# Designing a minibinder for a mannitol transporter subunit

The binder covers a surface of helices, strands and loops, where hydrophobic side chains lie among polar and charged ones. It belongs to the PTS mannitol transporter subunit IIC from Sporolactobacillus, and the sequence shown may be one domain of that protein.

Target sequence: MENKTYGVLNVDLITVHLHATRKHEALTELTKMLADHNYIKNENDFIKSIISREKNGSTALGFGLVIPHGESKVVSRSILAIGISQHDVQWATPDDVPIRVIVLLAINSNRMNDFRIHQMQQVVSKLADEELINKLKSAGTKHEVIRLLTENE

Starting binder, 67 residues: SEEEEAKEAFRLEAFKEIPDLLDELVLVLRRLRRAGPEEVEKRREHRERIQQIKDRIDELLGMVRAL

The predicted pose of the binder on its target:
Amino acid sequence: MENKTYGVLNVDLITVHLHATRKHEALTELTKMLADHNYIKNENDFIKSIISREKNGSTALGFGLVIPHGESKVVSRSILAIGISQHDVQWATPDDVPIRVIVLLAINSNRMNDFRIHQMQQVVSKLADEELINKLKSAGTKHEVIRLLTENE
Amino acid sequence: SEEEEAKEAFRLEAFKEIPDLLDELVLVLRRLRRAGPEEVEKRREHRERIQQIKDRIDELLGMVRAL
Repeated sequence: MENKTYGVLNVDLITVHLHATRKHEALTELTKMLADHNYIKNENDFIKSIISREKNGSTALGFGLVIPHGESKVVSRSILAIGISQHDVQWATPDDVPIRVIVLLAINSNRMNDFRIHQMQQVVSKLADEELINKLKSAGTKHEVIRLLTENE
Repeated sequence: SEEEEAKEAFRLEAFKEIPDLLDELVLVLRRLRRAGPEEVEKRREHRERIQQIKDRIDELLGMVRAL
């Protein structure tokens, strides 16, 4: 079920019980969620786009947050997948705080849903707020995650 | 026609820039978070860059819609 007000946020693409324990497992788990809901046509190609983009610099922001992202023609529409983990996810970070919040951006290379890009930008900008990240770490439901990312404060 | 090809080429170039702008947004947010509170000028520069990126994305989307 997707949030019609925020087209880039879909409760079916959010888990508060991420199973992965390390980076590649986490990318695979979230990419499979996207593929199962027809947002991704080729999981390996999408993961390659994420890894290629990381050569520009790490997407681990510290404080337990990472924002992996890839732009690829295998993405049917731009969308977010979100994983909240109740355990540490092994991922190289700029500090000693283990990853618990993963916000994955899947970006459509064919363009066109300009409100999705604007919404994606708004979500990413909110993640500068450490208090928001703390609330996300403690979120117990997918709907709480959406509420936290769409409220105006 | 040459005009329609020019418009499509412009759309293509504009949308090639947007993923790079989103990538930079993530990287600048990382820099802002790592700057200490005493690094006032550095933090101000990162906040300004964040706003420039947001404005540029909005500008590109608006220009493409106008074509």

Binder helix 1 supplies most contacts, while helix 2 meets the target from D114 to Q121. All structures are predicted, and every outcome is computed from them rather than measured. Each mutant is built on and compared with the current lead, initially the starting design.

## Helix 1 and its surroundings

What do F15Y and I57N do, given that binder F15 rests against target R111 and M112, and binder I57 against target Q121?

Prediction: Computed binding is roughly unchanged, and the starting design stays. The mutant cannot be placed reliably on the target, so contacts offer no explanation.

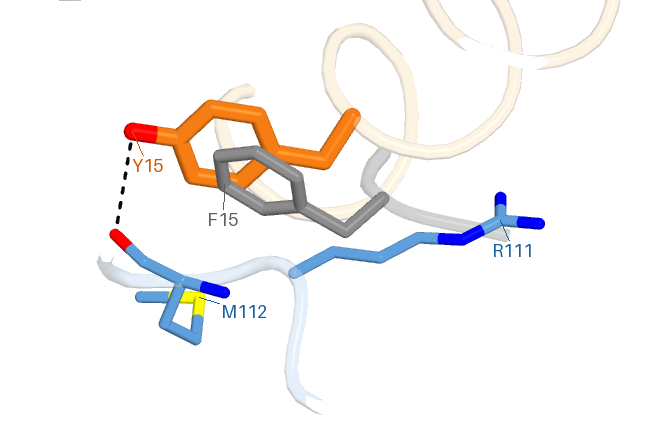
F15Y beside target R111 and M112, with the old side chain gray, the new one orange and target residues blue. The close-ups each come from a single predicted structure, whose polar contacts are dashed; the discussion ignores those that don't recur across predictions.

Binder D20 forms a salt bridge with target R53, and binder L22 touches target I107 and Q121. What follows from D20E with L22F?

Prediction: This mutant ranks higher and becomes the current lead. E20 only grazes target R53, while F22 keeps the leucine's partners and adds target I117 and M120. The larger ring probably fills this hydrophobic patch better, though neither change is tested alone.

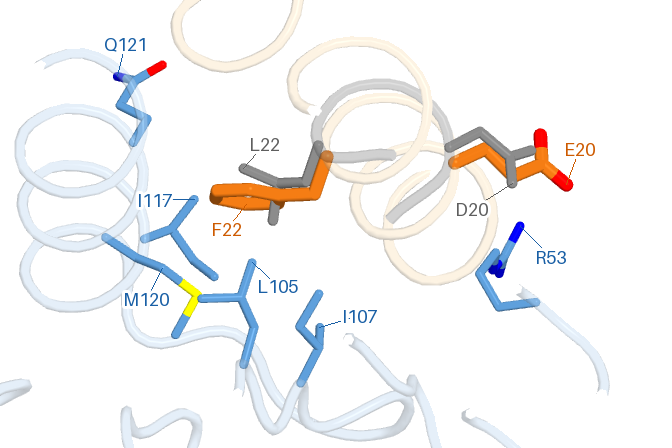
L22F and D20E among target R53, I107, I117, M120 and Q121.

How does P19A fare, replacing a binder proline that lies against target E71 and I107?

Prediction: Computed binding goes up sharply, and the change is carried forward. The binder shifts: A19 meets target H69, binder L12 and F15 reach target E71, and F15 gains target I107 as binder F22 loses it. Proline lacks the backbone hydrogen-bond donor a helix uses, so alanine may let helix 1 settle more favorably.

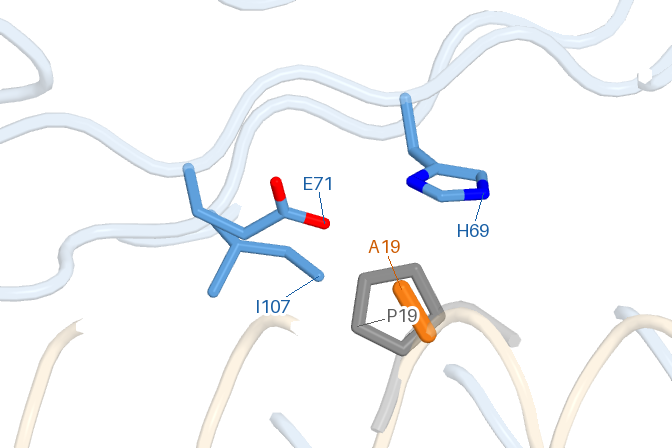
P19A near target H69, E71 and I107, with the old binder laid onto the new pose.

## Contacts along both helices

Binder K16 touches target E71, and binder R65 forms a salt bridge with target D114. What happens with K16I and R65L?

Prediction: The mutant comes out far behind and is dropped. Its placement is uncertain. Removing positive charges beside two acidic target residues is a plausible cause, but the changes cannot be separated.

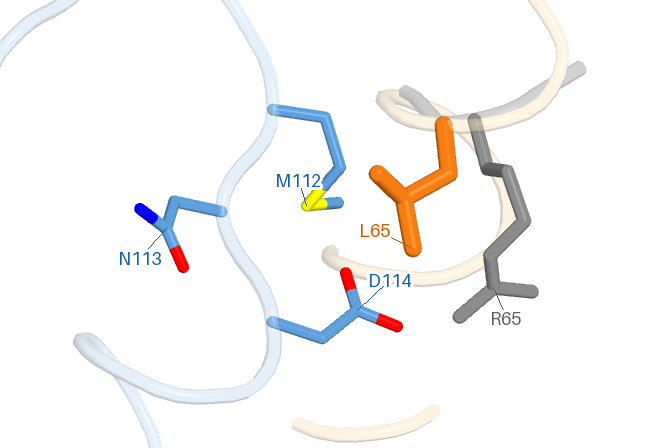
R65L near target M112, N113 and D114, with the mutant laid onto the earlier design's pose.

What about R11Q with F15E, where binder R11 hydrogen-bonds to the backbone of target N110, and binder F15 touches target E71, I107, S109 and I117?

Prediction: This is a much poorer predicted binder, and the current lead stays. Q11 only brushes target R111, while E15 hydrogen-bonds to the backbone of target M112. The binder shifts, and its L12 and K16 lose target E71. Repulsion between E15 and that glutamate, loss of the arginine's hydrogen bond, or both may be responsible.

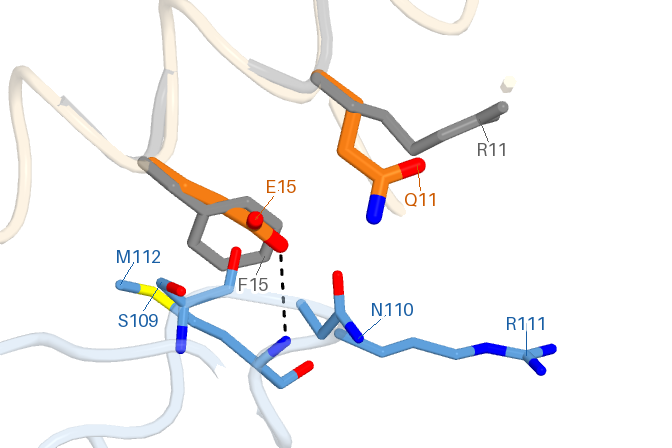
F15E and R11Q beside target S109 through M112, with the old binder laid onto the new pose.

## The middle of the interface

Binder L25 makes only light contact with target Q121 and S125. What does L25Y do?

Prediction: Computed binding goes down steeply, so leucine stays. No dependable bound arrangement emerges. Tyrosine may be too bulky to sit beside this target helix, since light contact need not mean spare room.

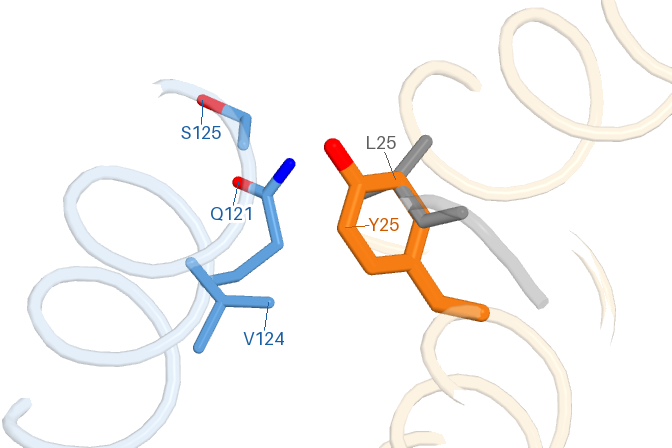
L25Y beside target Q121, V124 and S125.

Binder F22 now contacts target L105, M120, Q121 and V124, while binder L61 contacts target M112, D114, I117 and H118. How do F22V and L61E fare?

Prediction: The pair ranks far lower and is discarded. In a shifted pose, V22 merely skims the target, and E61 lies against target F115 and H118. Valine probably underfills the hydrophobic patch, and glutamate may be repelled by target D114; either could explain the loss.

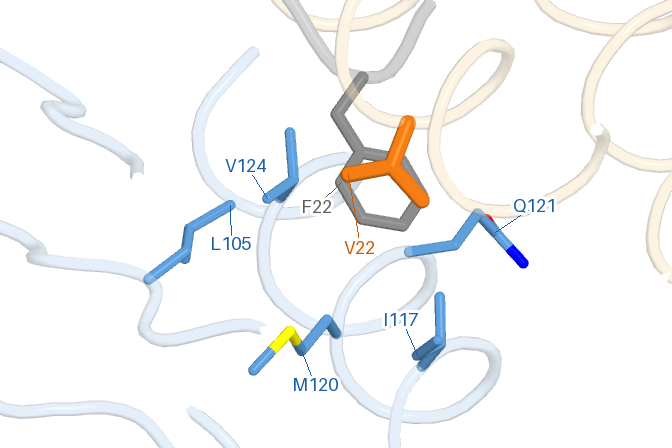
F22V among target L105, I117, M120, Q121 and V124.

What is the effect of D23L, when binder D23 forms a salt bridge with target R53, hydrogen-bonds to target H69 and touches target L61?

Prediction: Predicted binding is improved, making this the current lead. L23 nestles against target T59, L61, I67 and H69, and binder E20 takes over hydrogen bonding to that histidine. This largely nonpolar patch seems to suit leucine better than aspartate, whose charge is costly to remove from water.

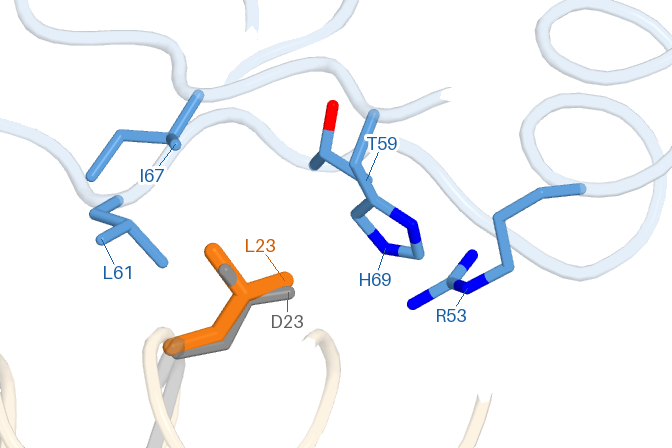
D23L among target R53, T59, L61, I67 and H69.

## The target's strands and neighboring loops

Binder F15 still touches target E71, I107, S109 and I117, while binder G62 has no consistent partner. What comes of F15M with G62A?

Prediction: The mutant ranks about level and is not adopted. M15 retains target E71 and I107, binder L12 gains target S109, and A62 finds no lasting contact. Methionine appears to be an adequate substitute for the ring.

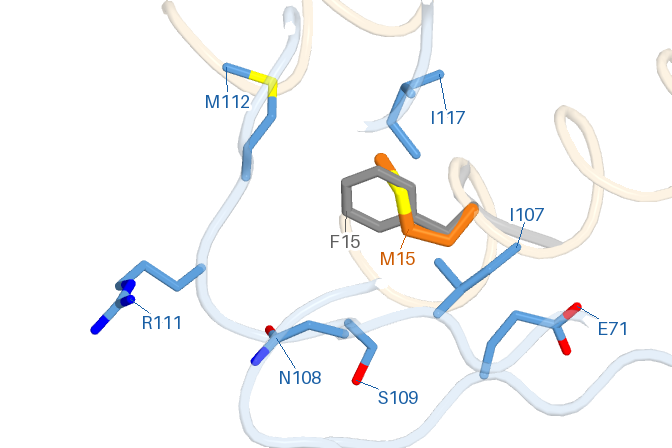
F15M near target E71, I107, S109 and I117.

How do I18T and E20L fare, given that binder I18 grazes target I117, and binder E20 pairs with target R53 and hydrogen-bonds to target H69?

Prediction: Predicted binding is greatly reduced, and neither change is kept. T18 still grazes its partner, but L20 can make neither polar interaction and scarcely reaches target R53. That loss is the likelier cause, although threonine's lower helix preference could contribute.

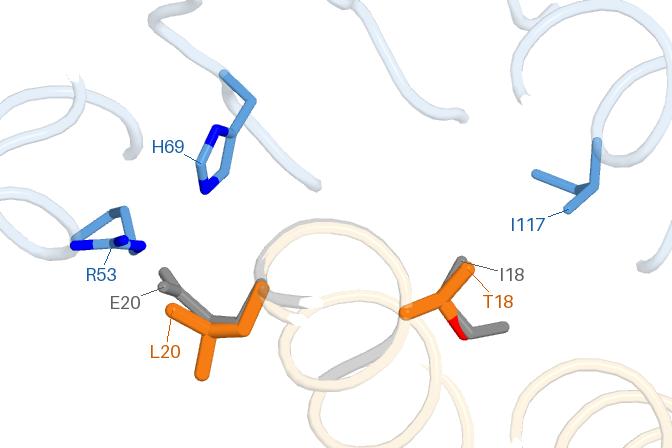
E20L and I18T with target R53, H69 and I117.

What if F15A alone removes the binder ring that meets target E71, I107, S109 and I117?

Prediction: Computed binding is essentially unchanged, and the current lead keeps F15. A15 touches target E71, S109 and M112, while binder L12 gains target S109 and binder I18 gains target M112. These neighbors may compensate for the missing ring.

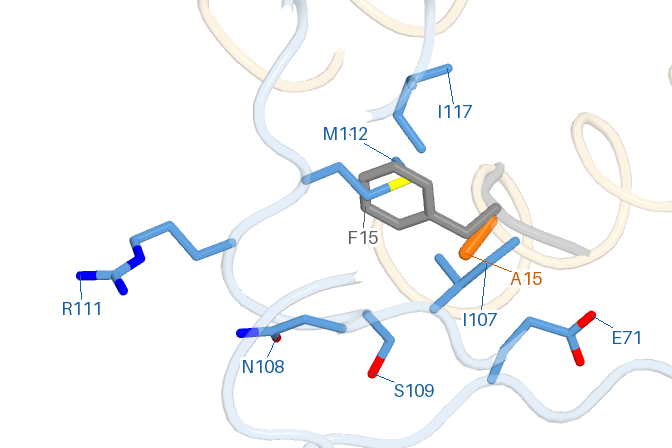
F15A near target E71, I107, S109, M112 and I117.

## Helix 2 and the edges of the site

Binder L61 sits against target M112, D114, I117 and H118. Where does L61V rank?

Prediction: It ranks about even with the current lead, which stays. V61 holds on to target M112 and D114 only, suggesting that a smaller nonpolar side chain suffices here.

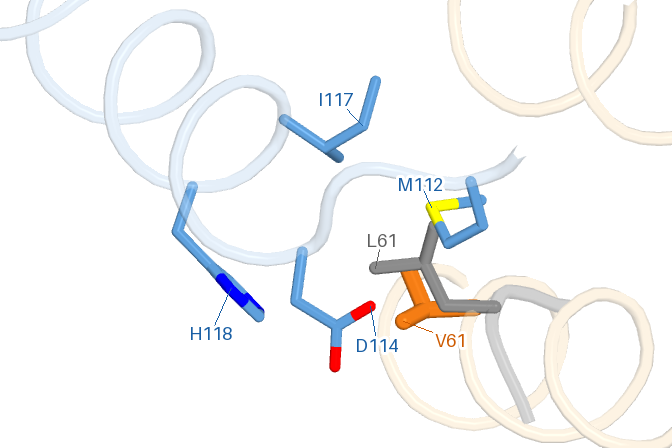
Binder L61V beside target M112, D114, I117 and H118.

What do R34N and V64I do, where binder R34 forms a salt bridge with target E130 and binder V64 lightly touches target M112?

Prediction: The mutant comes out neither clearly ahead nor behind, and is set aside. N34 hydrogen-bonds to target E130, and I64 makes fuller contact with target M112. The salt bridge may be dispensable, or the changes may offset each other.

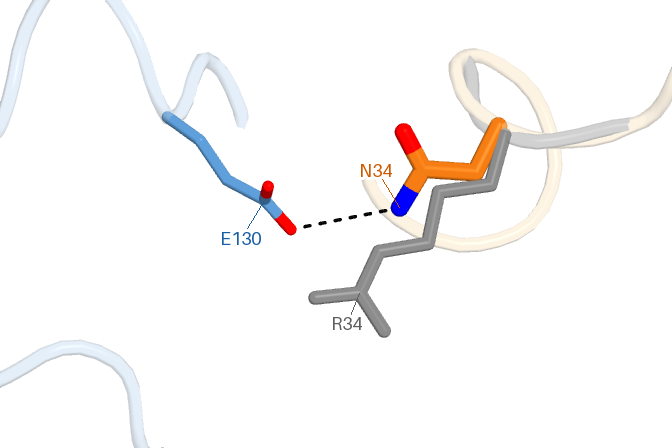
R34N beside target E130.

Binder K54 just reaches target Q121. What happens when K54E accompanies F15A, which removes the ring beside target E71, I107, S109 and I117?

Prediction: Predicted binding is about the same, so neither is retained. A15 repeats the contacts it makes as a single change, and E54 remains at the fringe of target Q121. Such slight contact may explain why reversing the charge matters little.

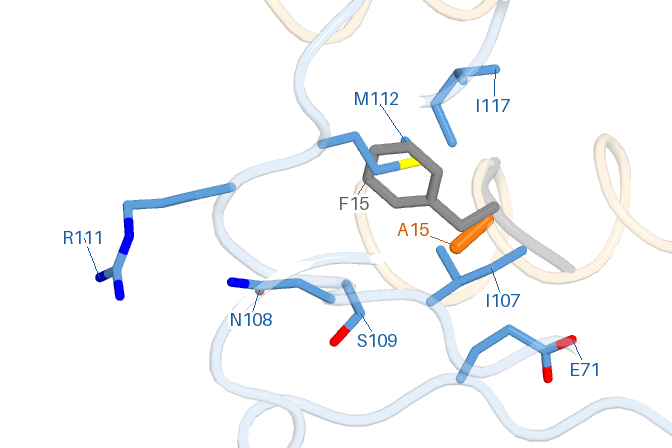
F15A among target E71, I107, S109, M112 and I117.

Binder R34 and R65 form salt bridges with target E130 and D114, respectively. What follows from R34K with R65Y?

Prediction: Computed binding holds roughly steady, and the current lead remains. K34 preserves its salt bridge, while Y65 trades the other for contact with target M112. Packing may make up for the lost charge pair, so the earlier result for K16I with R65L cannot simply be blamed on that bridge.

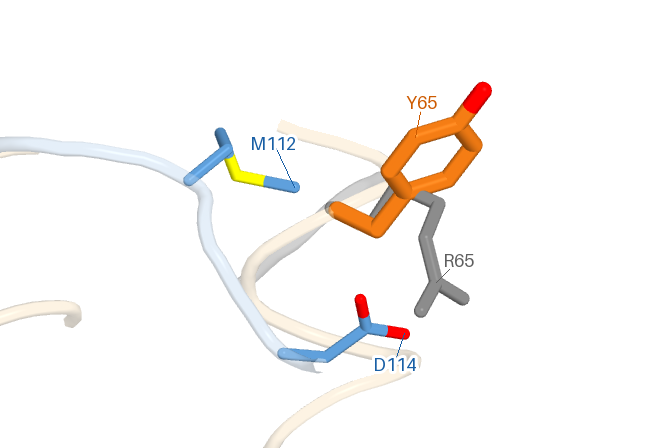
R65Y near target M112 and D114.

How does F15Q fare, putting a neutral polar side chain where the binder's ring meets target E71, I107, S109 and I117?

Prediction: The ranking hardly moves, and F15 stays. Q15 keeps all those partners except I117 and hydrogen-bonds to the backbones of target S72 and I107. Binder K16 and E20 lose packing against target E71 and R53, respectively, so gains and losses may balance.

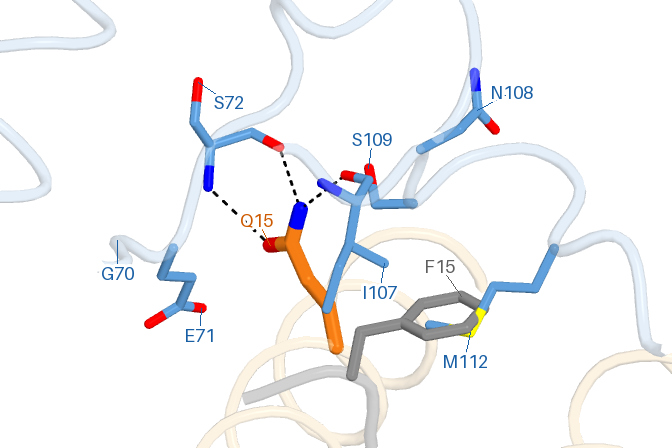
F15Q among target E71, S72, I107 and S109.

## The interface as a whole

The best design carries P19A, D20E, L22F and D23L. It is a far better predicted binder than the start, with a confidently modelled interface.

Final sequence: SEEEEAKEAFRLEAFKEIAELFLELVLVLRRLRRAGPEEVEKRREHRERIQQIKDRIDELLGMVRAL

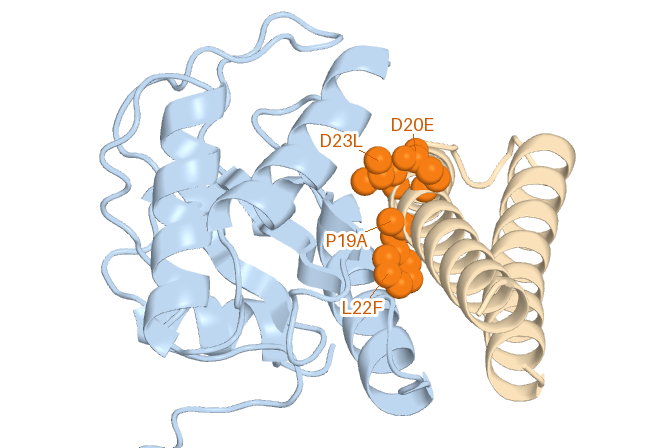
The final complex, with the target pale blue, the binder pale orange and the side chains of P19A, D20E, L22F and D23L as orange spheres.

The predictions favor an interface centered on helix 1. That means alanine rather than proline at binder position 19, and leucine at 23 against target T59, L61, I67 and H69. They also favor a large hydrophobic side chain at 22, facing target I117, M120 and V124, and glutamate at 20 for target R53 and H69, though the evidence for both comes from paired changes.

The edges appear more tolerant. Binder position 15 accepts neutral side chains of varied size, 34 accepts other polar partners for target E130, and 61 accepts valine as well as leucine.

The predictions argue against tyrosine at binder position 25. Less certainly, because each came with another change, they discourage negative charge at 15 or 61, a small side chain at 22, and nonpolar replacements for binder K16 or E20.